# Editing an antibody against N-(5'-phosphoribosyl)anthranilate isomerase

The target is a bacterial N-(5'-phosphoribosyl)anthranilate isomerase.

Target sequence: MVQVKICGITRMADAEKAVELGANALGFIFAKSPRRITPEKAKEITQRISPFVKTVGVFVNEASSTIKEIVHFCGLDLIQLHGNETVSDCAELGARVIKAFRVKGEETLSRIAPYKGHVRAILLDTYQKGVDGGTGKTFDWRLACQAKACGIPMVLSGGLNPGNVQEALNKVTPSAIDISSGVEERPGIKDHELIRLFMGKVRDFAGPSK

Starting antibody Fv, with VH and VL each numbered sequentially: VH: DVQLQESGPSLVKPSQTLSLTCSVTGDSLDDEDVSWIRKFPGNRLEYMGFVGHIDYTAYNPSLKSRISITRDTSKNQYYLDLNSVTTEDTATYYCANHTSPYWGQGTLVTVSA VL: DIVLTQSPATLSVTPGNSVSLSCRASQSTGIRLHWYQQKSHESPRLLIKYVHLRLSGIPSRFSGSGSGTDFTLSINSVETEDFGMYFCQQNYQSPETFGGGTKLEIK

This is the structural model for those sequences.
């Protein structure tokens, strides 16, 4: 059964609904983003939601000391590094690290292998120019299949939505999936009916034949 | 659920700034967002932009050089400023929130010399 | 910008009859196509989200259908309170856009 992370949580009501609908993890973004949340607000949320749901802090090229402070203050379970962080950066932060890669092509895949043994998982996201902003585009999922050869648990992200998630699960068979804008009404605002639809599509994939 | 009410001047002169307020009330006001939409005299609707948590804003590119949407969460008020108006900015202005299926009642603003 | 074209511009109907209102997009909107109603002297209200999901309190005589670029709002057995303006709206691509509207009026 694939696990689901809902990222870009900024509001208590959205966190509570995501948990109610069966999300396995929630992501909180502490970098520049339309989905950014303050450590104070994130702490309010993490203290109130079910302790069995993993909380993930998302950082981009942030100082290790700052990451550790925010993780401690908010009580986060996992650290997602979504910038140009090196193997050494990951190792310094310990065993709770997910390293994200923005997939441009096969060149990106060659950079993954050195992270084995130094991260809990990798996350594959769509490469986008910062100028245009995300419109929910996907990358070539054949590249995600190739990345599995590295032997690191993989979170598939990038442009997932209720309409494409079953195809992604069938083609890639990832360890987990990550979704943000695909369940949003507007940047930083989750649509609870989209979350319900998405979670339903994931559940139906593991479907009656099982 | 929440209630929304627009207020502001009904007449603005060309080249001035149109300033409107959306007042939000209701049972649960935590982390509210507000969008502004306008309806022109021919029933054409235009999404103008929104402001959300931590003052994040997104604007219609056609208005981006002239528009500012801000908020004062201590007053539960959300503000629209549209600079350098022309007669083509004459419209009914609405505010909306994602938790309410209804928009505000709307306020007609006429831009006239 | 994604242009939404609604047809017809005006639809005259006798209460009790059924109607279909068309919304066509200049490019795909995915499922992010929504329907609003605005009756005379009222604020707009959201009827249907994501093509076919009726909001709470919306009568079952309203239904939405379609995919890609072609969408329909159907009203089975129109009632007198249904007369007014109907708009489709997309939030698939920035900027969000609305259709020109269909006026539903008594025949």
């Amino acid at each position: 059964m694939v696990q689901v992370k809902i990222c870009g949580i900024t509001r208590m009501a959205d966190a509570e609904k995501a948990v109610e609908l069966g999300a396995n993890a929630l992501g909180f973004i502490f970098a520049k983003s339309p989905r950014r949340i303050t450590p104070e607000k994130a702490k309010e949320i993490t203290q109130r939601i079910s302790p069995f749901v993993k909380t993930v802090g998302v950082f981009v090229n942030e100082a290790s000391s700052t990451i550790k402070e925010i993780v401690h203050f908010c009580g986060l379970d996992l650290i997602q590094l979504h910038g140009n962080e090196t193997v050494s950066d990951c190792a310094e932060l310990g065993a709770r690290v997910i390293k994200a890669f923005r997939v441009k092509g096969e060149e990106t895949l060659s950079r993954i292998a050195p992270y084995k043994g130094h991260v809990r998982a990798i996350l594959l996201d769509t490469y986008q120019k910062g100028v245009d902003g995300g419109t929910g585009k996907t990358f070539d999922w054949r590249l995600a299949c190739q990345a599995k050869a590295c032997g690191i648990p993989m979170v598939l992200s990038g442009g997932l939505n209720p309409g494409n998630v079953q195809e992604a699960l069938n083609k890639v068979t990832p360890s987990a999936i990550d979704i943000s804008s695909g369940v949003e009404e507007r940047p930083g605002i989750k649509d609870h009916e989209l979350i319900r639809l998405f979670m339903g599509k994931v559940r139906d994939f593991a479907g009656p034949s099982k | 659920d929440v209630q929304l009410q627009e207020s502001g001047p009904s007449l603005v002169k060309p080249s001035q700034t149109l300033s409107l307020t959306c007042s939000v009330t209701g049972d649960s006001l935590d982390d509210e967002d507000v969008s502004w939409i306008r309806k022109f005299p021919g029933n054409r609707l235009e999404y103008m932009g929104f402001v959300g948590h931590i003052d994040y804003t997104a604007y219609n590119p056609s208005l981006k050089s002239r528009i500012s949407i801000t908020r004062d969460t201590s007053k539960n008020q959300y503000y629209l400023d549209l600079n350098s108006v022309t007669t083509e900015d004459t419209a009914t202005y609405y505010c909306a929130n994602h938790t309410s299926p209804y928009w505000g009642q709307g306020t007609l603003v006429t831009v006239s010399a | 910008d994604i242009v939404l074209t609604q047809s017809p511009a005006t639809l005259s109907v006798t209460p009790g009859n059924s109607v279909s209102l068309s919304c066509r997009a200049s490019q795909s909107t995915g499922i992010r196509l929504h329907w609003y109603q605005q009756k005379s002297h009222e604020s707009p209200r959201l009827l249907i989200k994501y093509v076919h999901l009726r909001l709470s309190g919306i009568p079952s005589r309203f239904s939405g259908s379609g995919s890609g670029t072609d969408f329909t709002l159907s009203i089975n057995s129109v009632e007198t309170e249904d007369f007014g303006m109907y708009f489709c709206q997309q939030n698939y691509q920035s900027p969000e856009t609305f259709g020109g509207g269909t006026k539903l009026e008594i025949k």

All structures and binding outcomes here come from computational prediction, and none has been measured.

## 1. VL Gly30 and Glu96

The first variant changes VL glycine 30 to glutamate and VL glutamate 96 to aspartate. The pair is predicted to improve binding.

VL Gly30 has no steady contact, whereas the glutamate just reaches target Asn161. At VL 96, the shorter aspartate keeps the salt bridge to target Arg186. The gain could come from the added reach or a better-placed charge, and both edits enter the current lead.

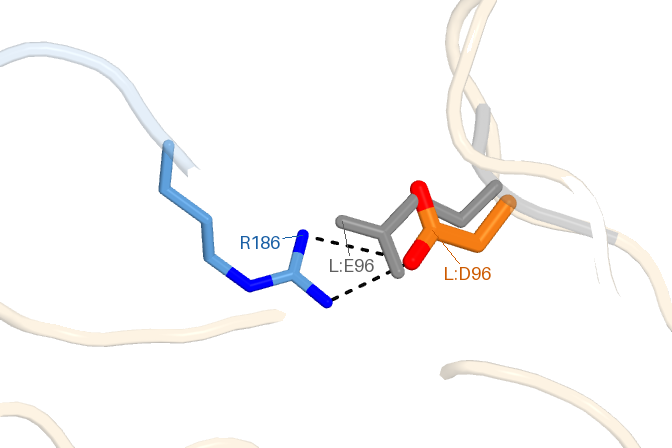
VL glutamate 96 to aspartate beside target Arg186, with the old side chain gray, the new one orange and target residues blue. Each close-up shows one of several predicted models, with close polar atoms joined by dashes; only those that persist from model to model count as bonds in the text.

## 2. VH Tyr56, VL Ile31 and Arg32

Next come VH tyrosine 56 to leucine, VL isoleucine 31 to methionine and VL arginine 32 to proline. Predicted binding is much weaker, and the complex cannot be modelled with confidence.

In the current lead, VH Tyr56 rests against target Pro34 and Pro187, VL Ile31 grazes target Leu194 and Leu197, and VL Arg32 hydrogen-bonds to the backbone of target Ser181 and Glu184. Aromatic rings pack well against prolines, and a proline cannot donate arginine's hydrogen bonds, so either loss could matter. The edits are dropped.

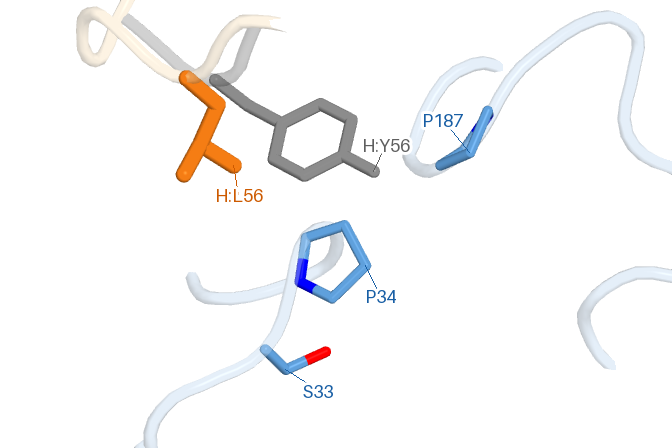
VH tyrosine 56 to leucine, laid onto the earlier pose, near target Ser33, Pro34 and Pro187.

## 3. VH Ile54, VL Arg32 and Leu53

Changing VH isoleucine 54 to phenylalanine, VL arginine 32 to phenylalanine and VL leucine 53 to serine is predicted to impair binding.

VH Phe54 packs more fully on target Arg36 and Thr38, and VL Ser53 adds a hydrogen bond to target Glu193. However, VL Phe32 only brushes the target, giving up the arginine's backbone bonds, and VH Tyr47 loses its hydrogen bond to target Arg186. The losses seem to outweigh the gains, and the current lead stays.

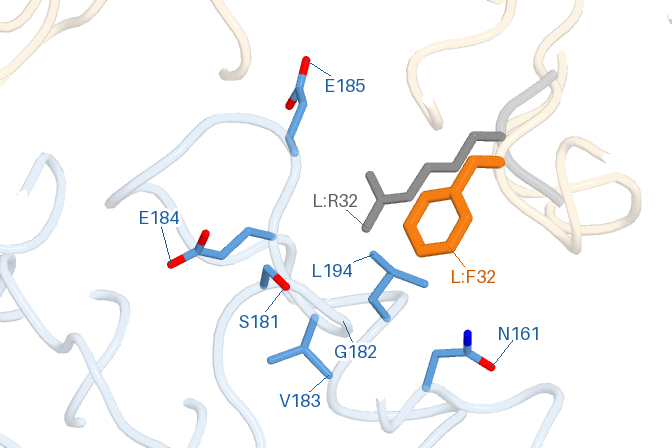
VL arginine 32 to phenylalanine, with target Asn161, Ser181 through Glu185, and Leu194.

## 4. VH Phe50 and His53, VL Asn91

This variant combines VH phenylalanine 50 to glutamine, VH histidine 53 to aspartate and VL asparagine 91 to tyrosine. The predicted effect is strongly negative, with no reliable placement on the target.

VH Phe50 normally lies against target Arg186 and Pro187. VH His53 packs on target Thr10 and hydrogen-bonds to the backbone of target Arg36, while VL Asn91 bonds to the backbone of target Glu185. Removing two rings and enlarging a small polar residue may spoil the fit in several places, so nothing is kept.

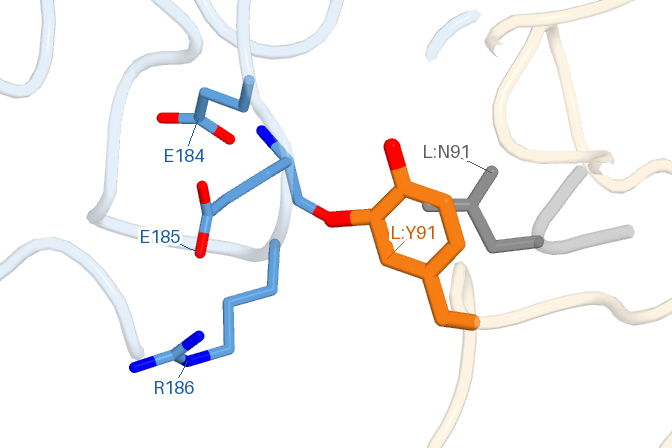
VL asparagine 91 to tyrosine beside target Glu184, Glu185 and Arg186.

## 5. VH His53 and His98, VL Lys49

With VH histidine 53 to isoleucine, VH histidine 98 to tryptophan and VL lysine 49 to tyrosine, predicted binding is sharply reduced.

No dependable pose emerges, leaving only the old contacts as clues. Isoleucine cannot make the side-chain hydrogen bond of VH His53, and tyrosine lacks the charge that pairs VL Lys49 with target Asp191. Tryptophan may also be too bulky where VH His98 bonds to target Arg11 and packs on target Glu185 and Ile189. The variant is set aside.

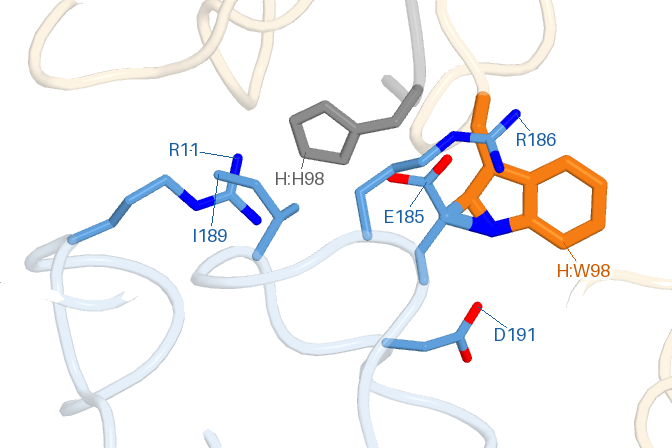
VH histidine 98 to tryptophan among target Arg11, Glu185, Arg186, Ile189 and Asp191.

## 6. VH Ile54 and His98, VL Arg32

The edits are VH isoleucine 54 to asparagine, VH histidine 98 to tyrosine and VL arginine 32 to histidine. Together they are computed to be very unfavorable, leaving the pose uncertain.

VH Ile54 has little contact to lose. Likelier causes are another larger ring at VH 98, in CDR-H3, and a histidine at VL 32 that may be too short to reach the target backbone. The current lead stands.

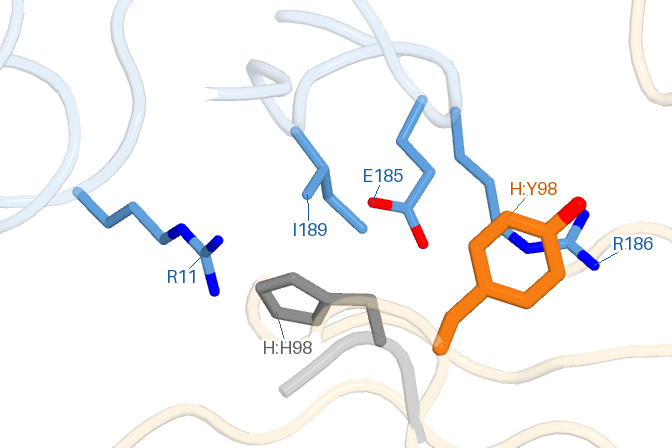
VH histidine 98 to tyrosine near target Arg11, Glu185, Arg186 and Ile189.

## 7. VH Ser35, VL Tyr50 and Asn91

Here the changes are VH serine 35 to arginine, VL tyrosine 50 to phenylalanine and VL asparagine 91 to glutamine. Predicted binding is essentially unchanged.

VH Arg35 forms a salt bridge with target Glu185, but sits close to the like charge of target Arg186, which the serine only grazed. VH Asp33 also ends up near the like-charged target Glu185. VL Phe50 still packs on target Asp191 and Leu194, without the hydroxyl's bond to Asp191. VL Gln91 keeps the backbone bond to target Glu185 and adds a bond to its side chain. Gains and losses may cancel, and the edits are not adopted.

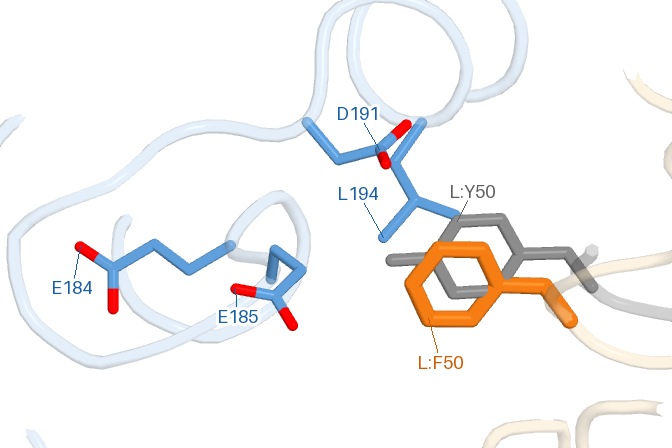
VL tyrosine 50 to phenylalanine, with target Glu184, Glu185, Asp191 and Leu194.

## 8. VH Ser35 and Phe50, VL Tyr50

Combining VH serine 35 to threonine, VH phenylalanine 50 to glutamine and VL tyrosine 50 to arginine is predicted to impair binding severely.

The complex has no trustworthy pose. Threonine is a modest change at a marginal contact, but the other edits remove the rings lying on target Arg186 and Pro187 and on target Asp191 and Leu194. Flexible polar chains probably replace those flat surfaces poorly. None of this carries forward.

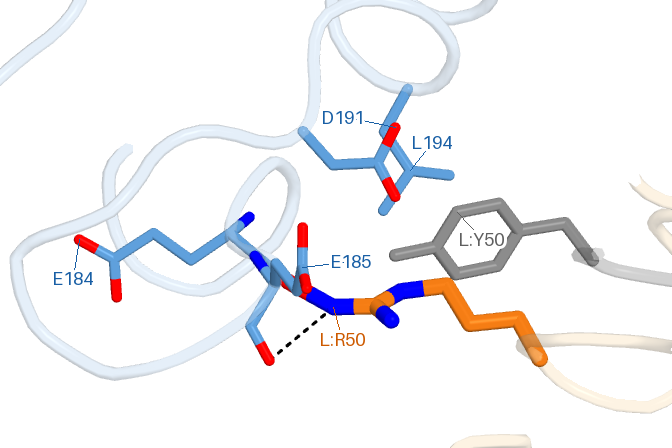
VL tyrosine 50 to arginine, with target Glu184, Glu185, Asp191 and Leu194.

## 9. VH Asp33, His53 and Tyr56

This variant makes three VH edits: aspartate 33 to tyrosine, histidine 53 to phenylalanine and tyrosine 56 to aspartate. Predicted binding is far weaker, with no convincing pose.

VH Asp33 packs on target Ile189 in the current lead, and the tyrosine's own effect cannot be separated out. In CDR-H2, phenylalanine cannot supply histidine's hydrogen bond to target Arg36, and aspartate offers little surface to target Pro34 and Pro187. The current lead is retained.

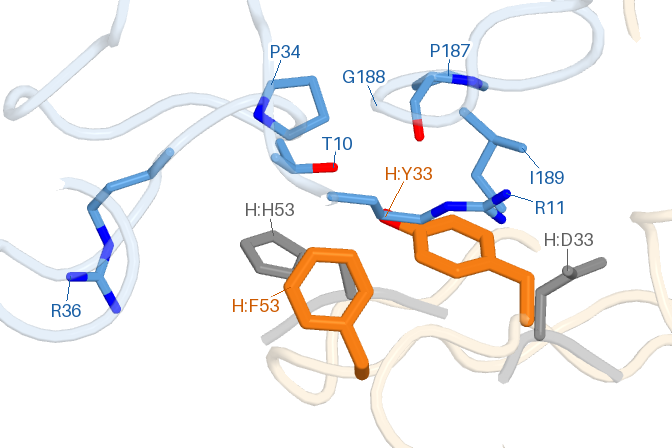
VH histidine 53 to phenylalanine and aspartate 33 to tyrosine, laid onto the earlier pose, near target Thr10, Arg11, Pro34, Arg36 and Ile189.

## 10. VH Asp30 and His98, VL Asp96

For VH aspartate 30 to methionine, VH histidine 98 to arginine and VL aspartate 96 to asparagine, the predicted effect is heavily negative.

Again the pose is unresolved. The edits remove the acids that pair VH 30 with target Lys41 and VL 96 with target Arg186, and put a positive charge where VH His98 meets target Arg11. All three plausibly work against these basic residues, and they are discarded.

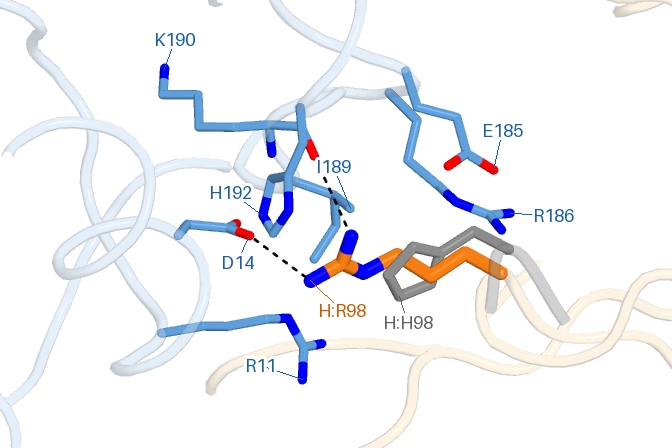
VH histidine 98 to arginine, with target residues including Arg11, Glu185, Arg186 and Ile189.

## 11. VH Asp33, Thr99 and Ser100

Within VH, aspartate 33 to tyrosine now joins threonine 99 to leucine and serine 100 to arginine. Predicted binding is improved.

The pose shifts, and all three new side chains meet target Glu185. VH Tyr33 hydrogen-bonds to it and packs on it, as well as on target Arg186 and Ile189. VH Leu99 packs on it and VH Arg100 forms a salt bridge, where neither predecessor had a steady contact. These gains apparently offset the arginine's proximity to target Arg11.

Nearby, VH Glu32 gains a salt bridge to target Arg11, and VH His98 now bonds to target Arg186. This becomes the current lead, suggesting that the CDR-H2 edits were the problem in variant 9.

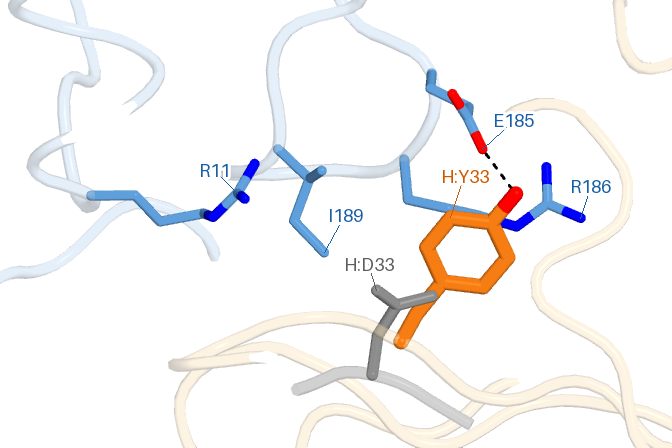
VH aspartate 33 to tyrosine among target Arg11, Glu185, Arg186 and Ile189.

## 12. VH Tyr33 and Asn97

Changing VH tyrosine 33 to glutamine and VH asparagine 97 to glutamine is computed to be unfavorable.

VH Gln33 loses the hydrogen bond and packing with target Glu185 and only skims target Arg186 and Ile189. VH Gln97 loses the asparagine's faint contact with target Glu185. The missing ring is the likelier cause, though it is not tested alone. Both edits are dropped.

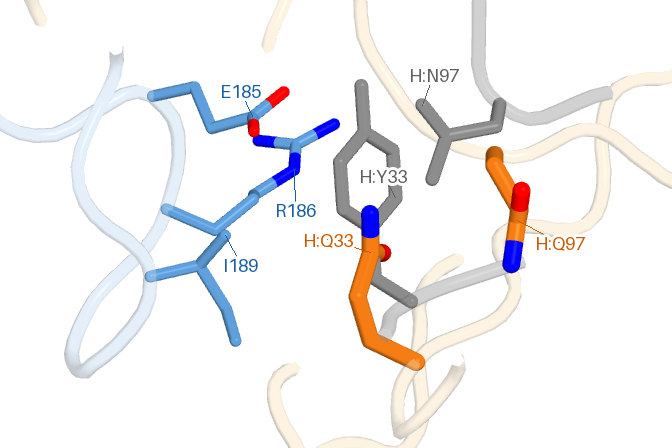
VH tyrosine 33 to glutamine and asparagine 97 to glutamine, with target Glu185, Arg186 and Ile189.

## 13. VH His53 and VL His52

This variant pairs VH histidine 53 with a change to phenylalanine and VL histidine 52 with a change to valine. Predicted binding is greatly reduced.

VL 52 has no steady contact in either form, which points toward the VH edit. VH Phe53 packs on target Lys41, abandoning target Thr10 and Arg35 and the backbone bond to Arg36. VH Tyr56 also loses its contact with target Pro187. A ring alone seems insufficient at VH 53, and both histidines stay.

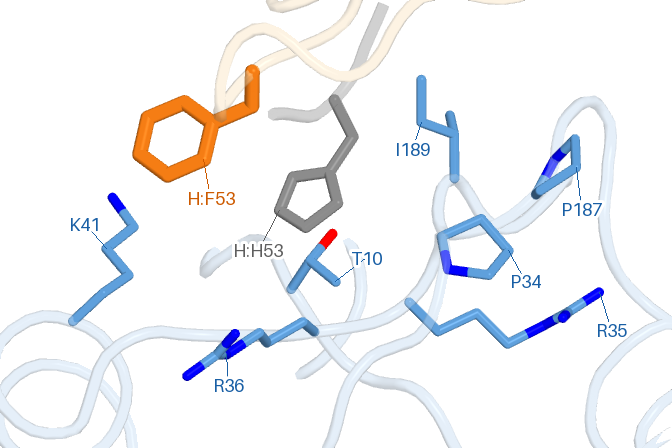
VH histidine 53 to phenylalanine, with target residues including Thr10, Arg35, Arg36 and Lys41.

## 14. VH Glu32 and His98, VL Leu53

With VH glutamate 32 to threonine, VH histidine 98 to aspartate and VL leucine 53 to isoleucine, predicted binding is stronger.

VH Thr32 gives up the salt bridge to target Arg11, and VL Ile53 grazes target Glu193 just as leucine did. VH Asp98 turns a hydrogen bond with target Arg186 into a salt bridge. That is the most plausible benefit, and it fits the poor predictions for variants with bulky or positive residues there. VH Phe50 also regains packing on target Pro187, although VH Tyr47 loses its hydrogen bond to target Arg186. All three edits join the current lead.

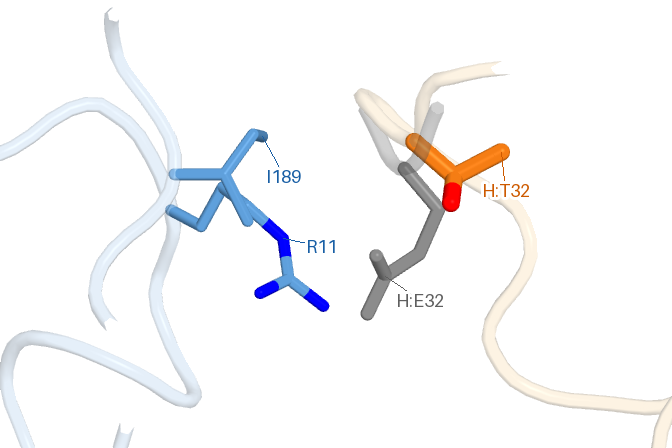
VH glutamate 32 to threonine near target Arg11 and Ile189.

## 15. VH Ser35, VL Ile31 and Ile53

The edits VH serine 35 to tyrosine, VL isoleucine 31 to threonine and VL isoleucine 53 to leucine are predicted to impair binding substantially.

VH Tyr35 makes no more contact with target Arg186 than serine did, while VH Tyr33 loses its hold on target Glu185 and VH Tyr47 stops packing on target Arg186. The new ring may be displacing its neighbors. VL Thr31 also loses light contacts with target Pro162, Leu194 and Leu197, and VL Leu53 brushes target Leu194 instead of Glu193. The variant is not kept.

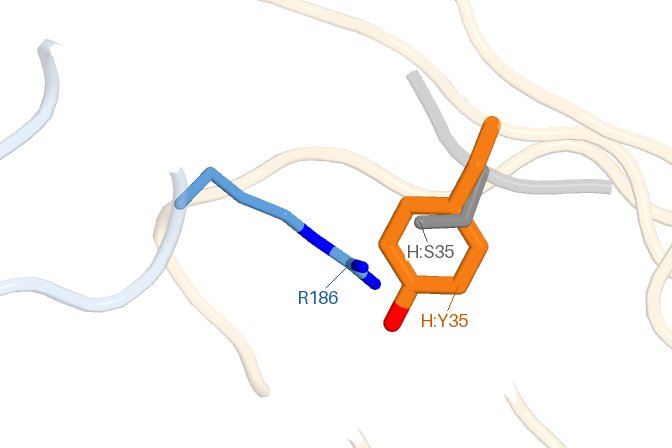
VH serine 35 to tyrosine beside target Arg186.

## What this target wants

The best design is variant 14, which carries the edits of variants 1 and 11 along with its own. Its interface is modelled with confidence, and its predicted binding is far stronger than the starting antibody's.

Final sequences: VH: DVQLQESGPSLVKPSQTLSLTCSVTGDSLDDTYVSWIRKFPGNRLEYMGFVGHIDYTAYNPSLKSRISITRDTSKNQYYLDLNSVTTEDTATYYCANDLRPYWGQGTLVTVSA VL: DIVLTQSPATLSVTPGNSVSLSCRASQSTEIRLHWYQQKSHESPRLLIKYVHIRLSGIPSRFSGSGSGTDFTLSINSVETEDFGMYFCQQNYQSPDTFGGGTKLEIK

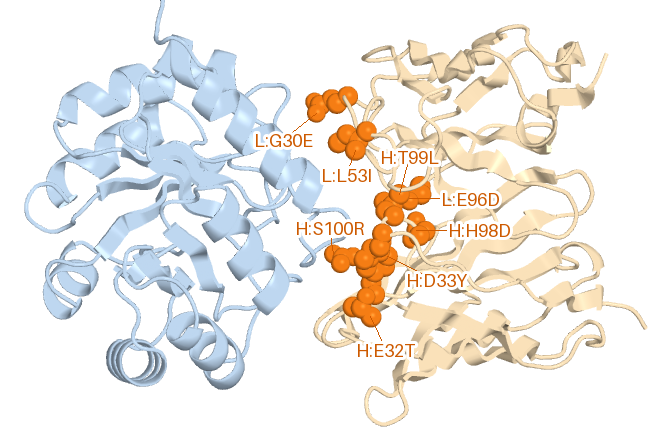
The final complex, with the target pale blue, the binder pale orange and side chains that differ from the start as orange spheres.

The predictions favor a binder built around the target loop holding Glu185 and Arg186. Target Arg186 suits short acids at VH 98 and VL 96, with aromatic packing from VH Tyr33, Tyr47 and Phe50. Target Glu185 suits hydrogen bonds from VH Tyr33 and VL Asn91, packing from VH Leu99 and a positive charge at VH 100.

Around that center, the models favor VH His53 and VL Arg32 for bonding to the target backbone, VH Tyr56 against target Pro34 and Pro187, and an aromatic ring at VL 50 over target Leu194. VL Lys49 pairs with target Asp191, VH Asp31 pairs with target Lys41, and VL Glu30 hydrogen-bonds to target Asn161.

The predictions argue against replacing VH His53 or VL Arg32, removing the interface's aromatic rings, placing bulk or positive charge at VH 98, and possibly putting a ring at VH 35. Because every variant combines edits, these preferences remain inferences about the individual positions.